# Side-chain replacements in a minibinder for mimivirus ankyrin repeat protein L36

The target was putative ankyrin repeat protein L36 from Acanthamoeba polyphaga mimivirus. Its site was a broad, mostly helical surface, mixing aromatic side chains with acidic and basic ones.

Target sequence, possibly one domain of the protein: MVKYLVAQGVNVDAQNSRALCLACKYGYINIAYFLMHEGANIYANDNHPIRLAAEYGHLSIVKLLIYHNANIRAVEDSALRMAAKRNKLEVVKYIIEKIGTNYEYSDYPLAYAAGKGHIEMIEYLLSIGEKITDYAMFMAINNGHVGTVKYLIDESQSLPCISYSELAKITRKGHLEMIKLLNNRGIKINKIVNTTIINETIEKERWEILEYFNKIGVNNNC

Starting minibinder, 66 residues: ELSKRFTRRELRSPRGQREFWLARRAADAAGASPEERAAVRRIDDYVFSFDRDEDAYYSSSSDEPF

Predicted complex (target, then binder):
Amino acid sequence: MVKYLVAQGVNVDAQNSRALCLACKYGYINIAYFLMHEGANIYANDNHPIRLAAEYGHLSIVKLLIYHNANIRAVEDSALRMAAKRNKLEVVKYIIEKIGTNYEYSDYPLAYAAGKGHIEMIEYLLSIGEKITDYAMFMAINNGHVGTVKYLIDESQSLPCISYSELAKITRKGHLEMIKLLNNRGIKINKIVNTTIINETIEKERWEILEYFNKIGVNNNC
Amino acid sequence: ELSKRFTRRELRSPRGQREFWLARRAADAAGASPEERAAVRRIDDYVFSFDRDEDAYYSSSSDEPF
Repeated sequence: MVKYLVAQGVNVDAQNSRALCLACKYGYINIAYFLMHEGANIYANDNHPIRLAAEYGHLSIVKLLIYHNANIRAVEDSALRMAAKRNKLEVVKYIIEKIGTNYEYSDYPLAYAAGKGHIEMIEYLLSIGEKITDYAMFMAINNGHVGTVKYLIDESQSLPCISYSELAKITRKGHLEMIKLLNNRGIKINKIVNTTIINETIEKERWEILEYFNKIGVNNNC
Repeated sequence: ELSKRFTRRELRSPRGQREFWLARRAADAAGASPEERAAVRRIDDYVFSFDRDEDAYYSSSSDEPF
């Protein structure tokens, strides 16, 4: 399709930037290569083509775009964060090789990986100097990644803080094993749970969580 | 009130997400009412679900309050 339009002399600059983004997102390297040689704007929408290629793990397209001077650091190093979030380890490693470790929001690739439960990605990011933060703990807790929270606690030798709203959300979502983990590790769940959380537990029919709250000495006043 | 402090664009950015997270924790510590907590619940699901495509960062509605 795109080759035919260019052959007919159609101005494809705007269409080219959208087509290039789609080729980058879906990993169509031959189409991406063709569009670039036909003059597609690789910098469109703050380097959206390379940010998409990185997010969706298409290392060959990322390399191609960097060779043609695309800005891998565009949008406050978004490509790195999104590749970490989507568990694109080889792309993350390549970006770090190219830009070093002094990137924008330096604790966010790990936090985004934690929110998706990507332990191998977290291990890599720790190895290059990222730190486990309370925000990373929150992201893993909030999204119910029990194994990841265990790993983060053990690795940091530190317990997360959890607020009322955060406990209410994991209760509402039915994350019993997360609640058990937090309590067993010493988070004082019984001091956070109140009448509102109990009522919501009942409304959402989270009976196993309600039973657990009763077991640990919460809810005697409700 | 808290739901009116942030635009959709801000809530999709790394800084806006962290600012919302901190603001919600501060509201929790201050004893926010059930009504205040309910008002931000929808925003919380939007911000931290991680099902949302971050590339929507440039969506046309980015400056509207949530």

All structures were computed rather than measured, as was every verdict on binding. Each variant was built on the running best and compared with it.

## S49K/E54W

The thing to know about S49K/E54W is that it weakened the predicted interaction. The new tryptophan rested against target M82, but K49 found no steady partner, and the binder shifted, separating its P14 from target R81 and Y105. That rearrangement may have outweighed the added packing. Neither replacement was kept.

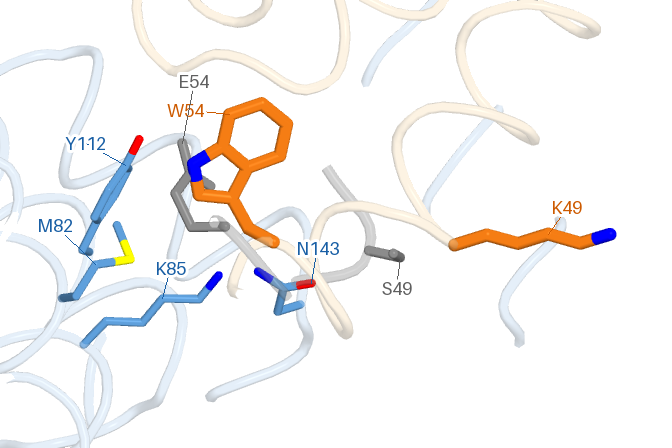
E54W and S49K, with old side chains gray, new ones orange, and target M82, K85, Y112 and N143 blue. Each close-up shows one of several predicted models, with close polar atoms joined by dashes; the description keeps to bonds found in a majority of the models.

## W21E/R25L/R37G/D53N

Note on W21E/R25L/R37G/D53N: predicted binding fell sharply. Binder W21 had lain against target D134, Y135 and F138, R25 had paired with target D134 and E166, and R37 had touched target Y164. The variant could not be placed reliably and was dropped. Losing a ring and a positive charge beside acidic residues plausibly contributed.

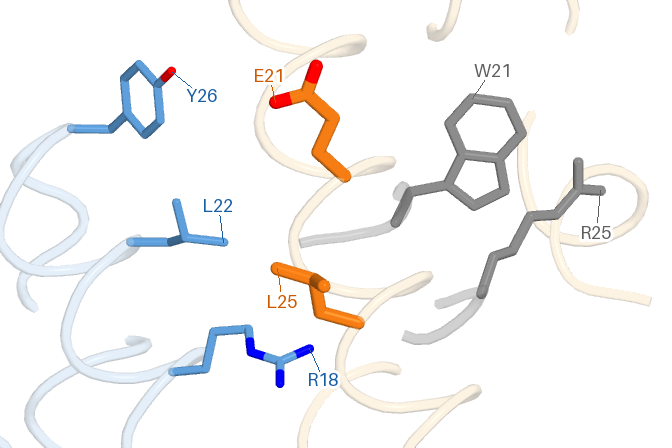
R25L and W21E with target R18, L22 and Y26, the old binder overlaid on the new pose.

## R18H/D44S

Against the running best, R18H/D44S was predicted to bind better. Binder position 18 traded a salt bridge with target D107 for a hydrogen bond to Y108 and packing against Y135, while position 44 gave up its bridge to target K169. Histidine's polar ring may suit those tyrosines, though neither replacement was tested alone. Both were carried forward.

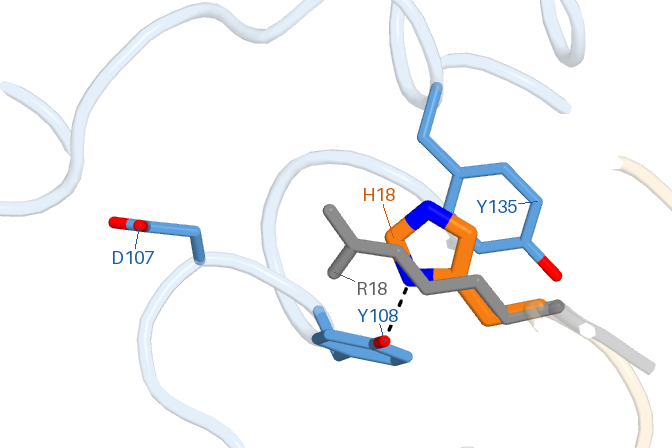
R18H with target D107, Y108 and Y135.

## P14L/R24H/R41Y

Introduced into the running best, P14L/R24H/R41Y produced a large loss in predicted binding and was discarded. Binder P14 had nestled against target R81, Y105 and Y108, R24 had touched target S165, and R41 had paired with target E200. Without a trustworthy model of the new complex, the cause remained unresolved.

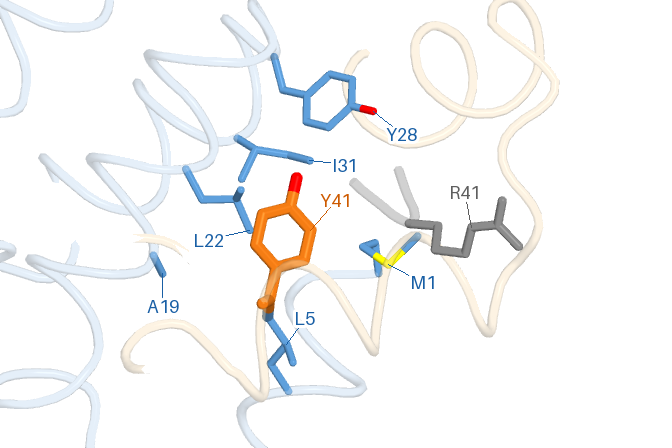
R41Y with target L5, L22 and Y28, the old binder overlaid on the new pose.

## Q17K/V40I/D53S/D55E

The thing to know about Q17K/V40I/D53S/D55E is that it left the modelled interaction about the same. In a shifted pose, binder S53 hydrogen-bonded to target K85, but position 17 lost its bond to target Y112, and the new glutamate sat near the target's own E55. Gains and costs may have cancelled, and the running best stood.

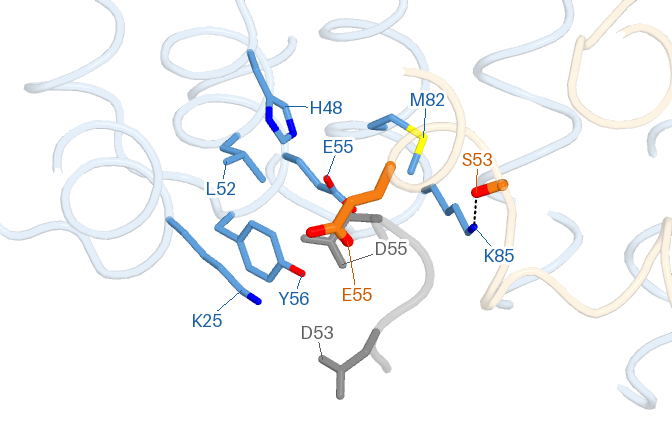
D55E and D53S with target H48, E55, M82 and K85.

## W21R/R25H/R37F

Note on W21R/R25H/R37F: computed binding dropped steeply, and the set was rejected. No dependable pose emerged. Arginine probably could not reproduce tryptophan's packing on target Y135 and F138, nor histidine the salt bridge to target E166, although the change beside target Y164 could also have mattered.

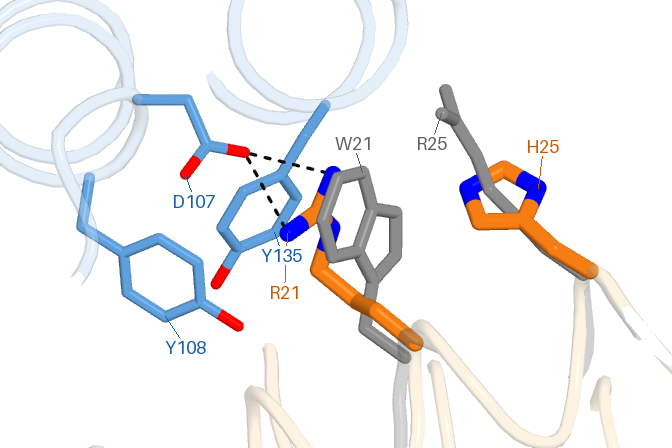
W21R and R25H with target D107, Y108 and Y135, the old binder overlaid on the new pose.

## R24M/F50E

Compared with the running best, R24M/F50E was predicted to bind worse and was set aside. Binder F50 had been cradled by target K85, Y112, G115, K116 and M139. Glutamate instead paired with target K173 as the pose moved, while binder M24 added packing against target E166. One salt bridge seemed a poor exchange for the ring's broad contact.

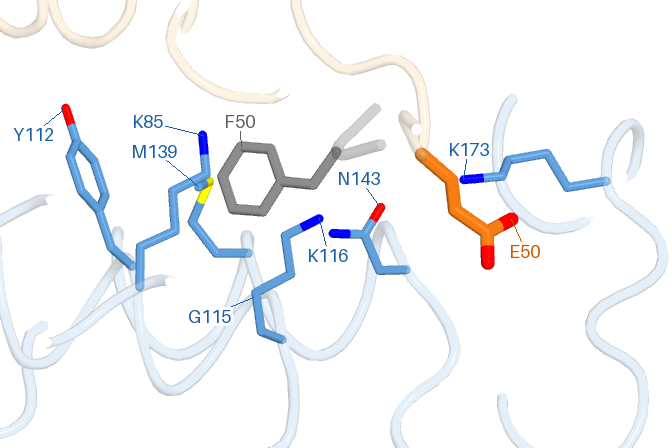
F50E with target K85, Y112, K116, M139 and K173.

## R24M/F50D/R52I/D53S

Introducing R24M/F50D/R52I/D53S produced a large loss in modelled binding. Aspartate likewise abandoned the phenylalanine's contacts for target K173, and the binder shifted. New hydrogen bonds from binder S53 to target E55 and R86 apparently could not compensate. Nothing was retained.

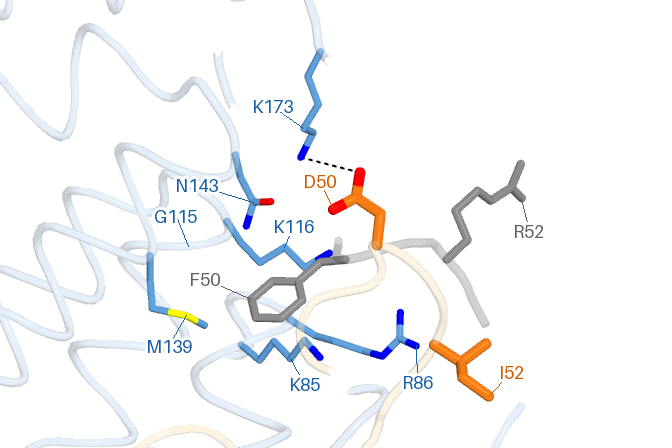
F50D and R52I with target K85, R86, M139 and K173.

## R24M/V40I/D53S/D55E

The thing to know about R24M/V40I/D53S/D55E is that it slightly strengthened the predicted interaction, becoming the running best. Binder M24 lay against target S165 and E166, I40 grazed target S165, and S53 made only glancing contacts. Binder E55, longer than the aspartate it replaced, reached a hydrogen bond with target H48 in a shifted pose.

No single replacement could take the credit, but methionine's presence here suggested that it had not driven the two preceding losses.

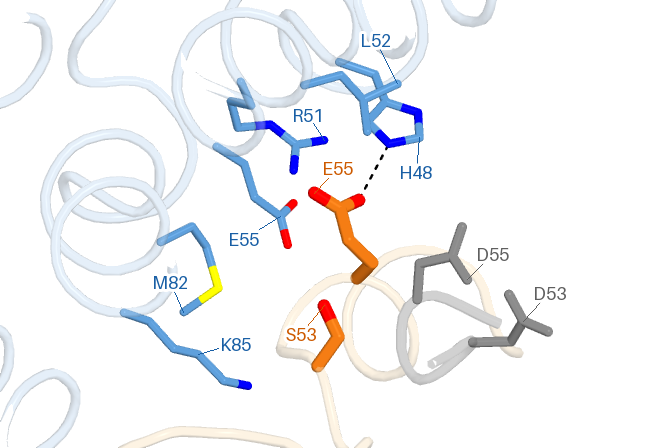
D55E and D53S with target H48, R51, E55 and M82, the old binder overlaid on the new pose.

## A39E/F50E/R52V

Note on A39E/F50E/R52V: predicted binding went down, and the variant was dropped. Binder positions 50 and 52 kept their backbone hydrogen bonds to target K116 and K85, and position 39 stayed off the interface. E50 leaned on target N143 where F50 had leaned on K116, again suggesting that an acid was a poor substitute.

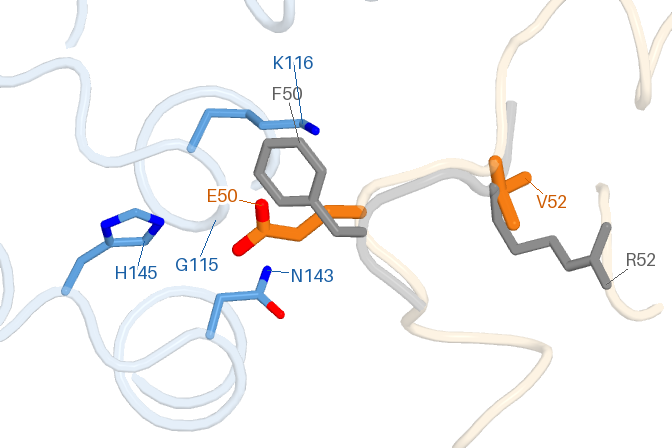
F50E and R52V with target G115, K116, N143 and H145.

## R41E/S44Q

Set against the running best, R41E/S44Q was judged roughly equivalent in computed binding and was not adopted. Binder R41 had paired with target E200 while sitting near the positive R172 and K204. Glutamate paired with R172 but faced E200, probably exchanging one electrostatic compromise for another. Binder Q44 settled against target K169 without evident net benefit.

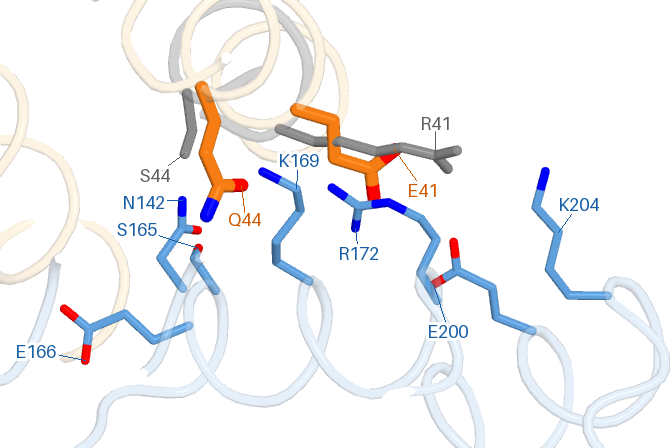
R41E and S44Q with target K169, R172, E200 and K204.

## Q17L/F48V/E54Q/E55H

Introduced together, Q17L/F48V/E54Q/E55H produced a severe loss in predicted binding and went no further. Binder F48 had covered target Y135, F138 and M139, E54 had paired with target R81, and E55 had hydrogen-bonded to target H48. Reduced hydrophobic bulk and lost charge were plausible causes, but the new pose was too uncertain to tell.

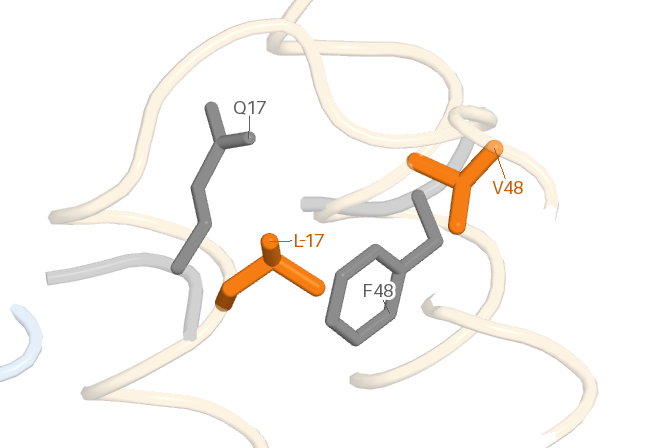
F48V and Q17L, the old binder overlaid on the new pose.

## H18W/I40T/Y58V

The thing to know about H18W/I40T/Y58V is that it greatly weakened the computed interaction. The variant had no reliable placement and was rejected. Tryptophan may have been too bulky for histidine's spot against target Y108 and Y135, while valine removed the ring that had touched target V75.

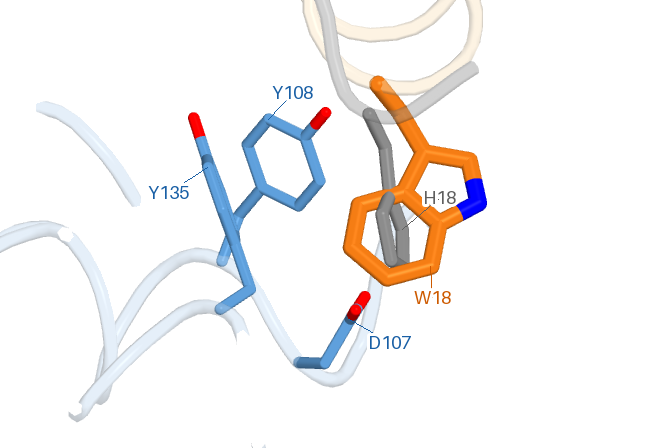
H18W with target D107, Y108 and Y135.

## P14K/W21Y/F48I/F50Q

Note on P14K/W21Y/F48I/F50Q: expected binding plunged, leaving the running best in place. Binder W21 and F48 had shared target Y135 and F138, and both became smaller. The residues resting on target Y105, Y108 and K116 turned polar too. Packing probably suffered in several places, though no credible pose was available to show it.

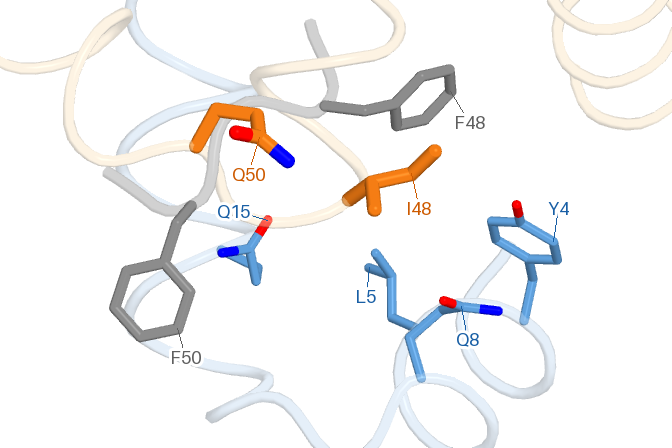
F48I and F50Q with target Y4, L5, Q8 and Q15, the old binder overlaid on the new pose.

## E1S/Q17K/V47A

Weighed against the running best, E1S/Q17K/V47A was predicted to bind slightly better and was carried forward. Binder positions 1 and 47 had no stable target contact before or after, and K17 only brushed target Y135, as glutamine had. The contacts did not explain the gain.

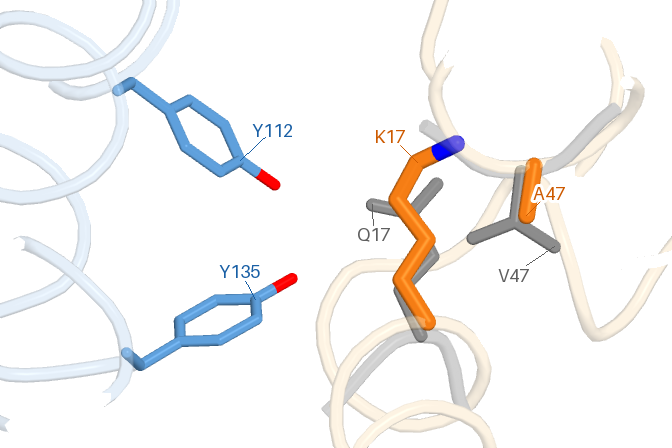
Q17K and V47A with target Y112 and Y135.

## R37Q/S49D

Introduced into the running best, R37Q/S49D produced no appreciable change in predicted binding and was not kept. Glutamine lay against target Y164 as arginine had, and binder position 49 remained unengaged. The Y164 contact therefore seemed not to require a positive charge.

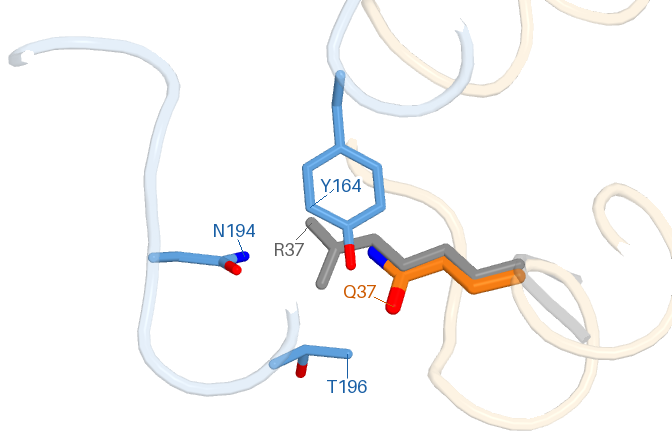
R37Q with target Y164, N194 and T196.

## The resulting design

The best design overall carried E1S/Q17K/R18H/R24M/V40I/D44S/V47A/D53S/D55E. Its predicted binding was far better than the starting design's, and its interface was modelled with moderate confidence.

Final sequence: SLSKRFTRRELRSPRGKHEFWLAMRAADAAGASPEERAAIRRISDYAFSFDRSEEAYYSSSSDEPF

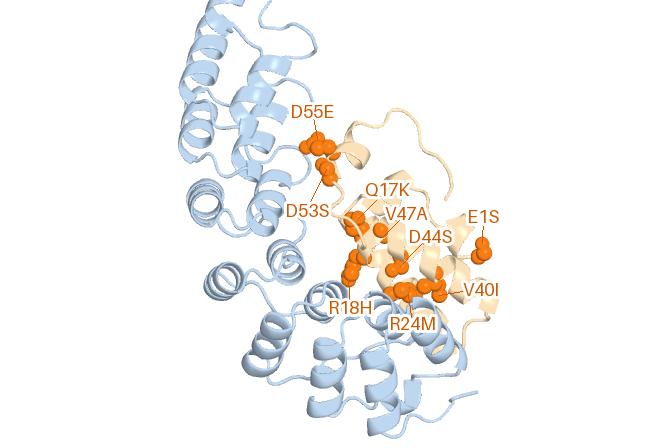
The whole final complex, with the target pale blue, the binder pale orange, and side chains that differ from the start as orange spheres.

## What this target wants from a binder

The predictions favored an aromatic center: binder W21 and F48 against target Y135 and F138, with a compact polar ring, H18, beside target Y108. Binder P14 extended that packing to target Y105.

Around this center, the preferred models matched charges. Binder R25 met target E166, D45 met target K169 and R172, and glutamates 54 and 55 met target R81 and R51, respectively. Binder D28 hydrogen-bonded to target S163 and S165, with M24 packed nearby. D28 and D45 were never varied, so their importance was inferred from contacts alone. There appeared to be latitude for glutamine at binder position 37 and either charge at 41.

The predictions argued against acids in place of binder F50, and against combinations that replaced P14, W21 or R25, shrank F48 or enlarged H18. Because every variant bundled several replacements, each of these single-position preferences remains an inference.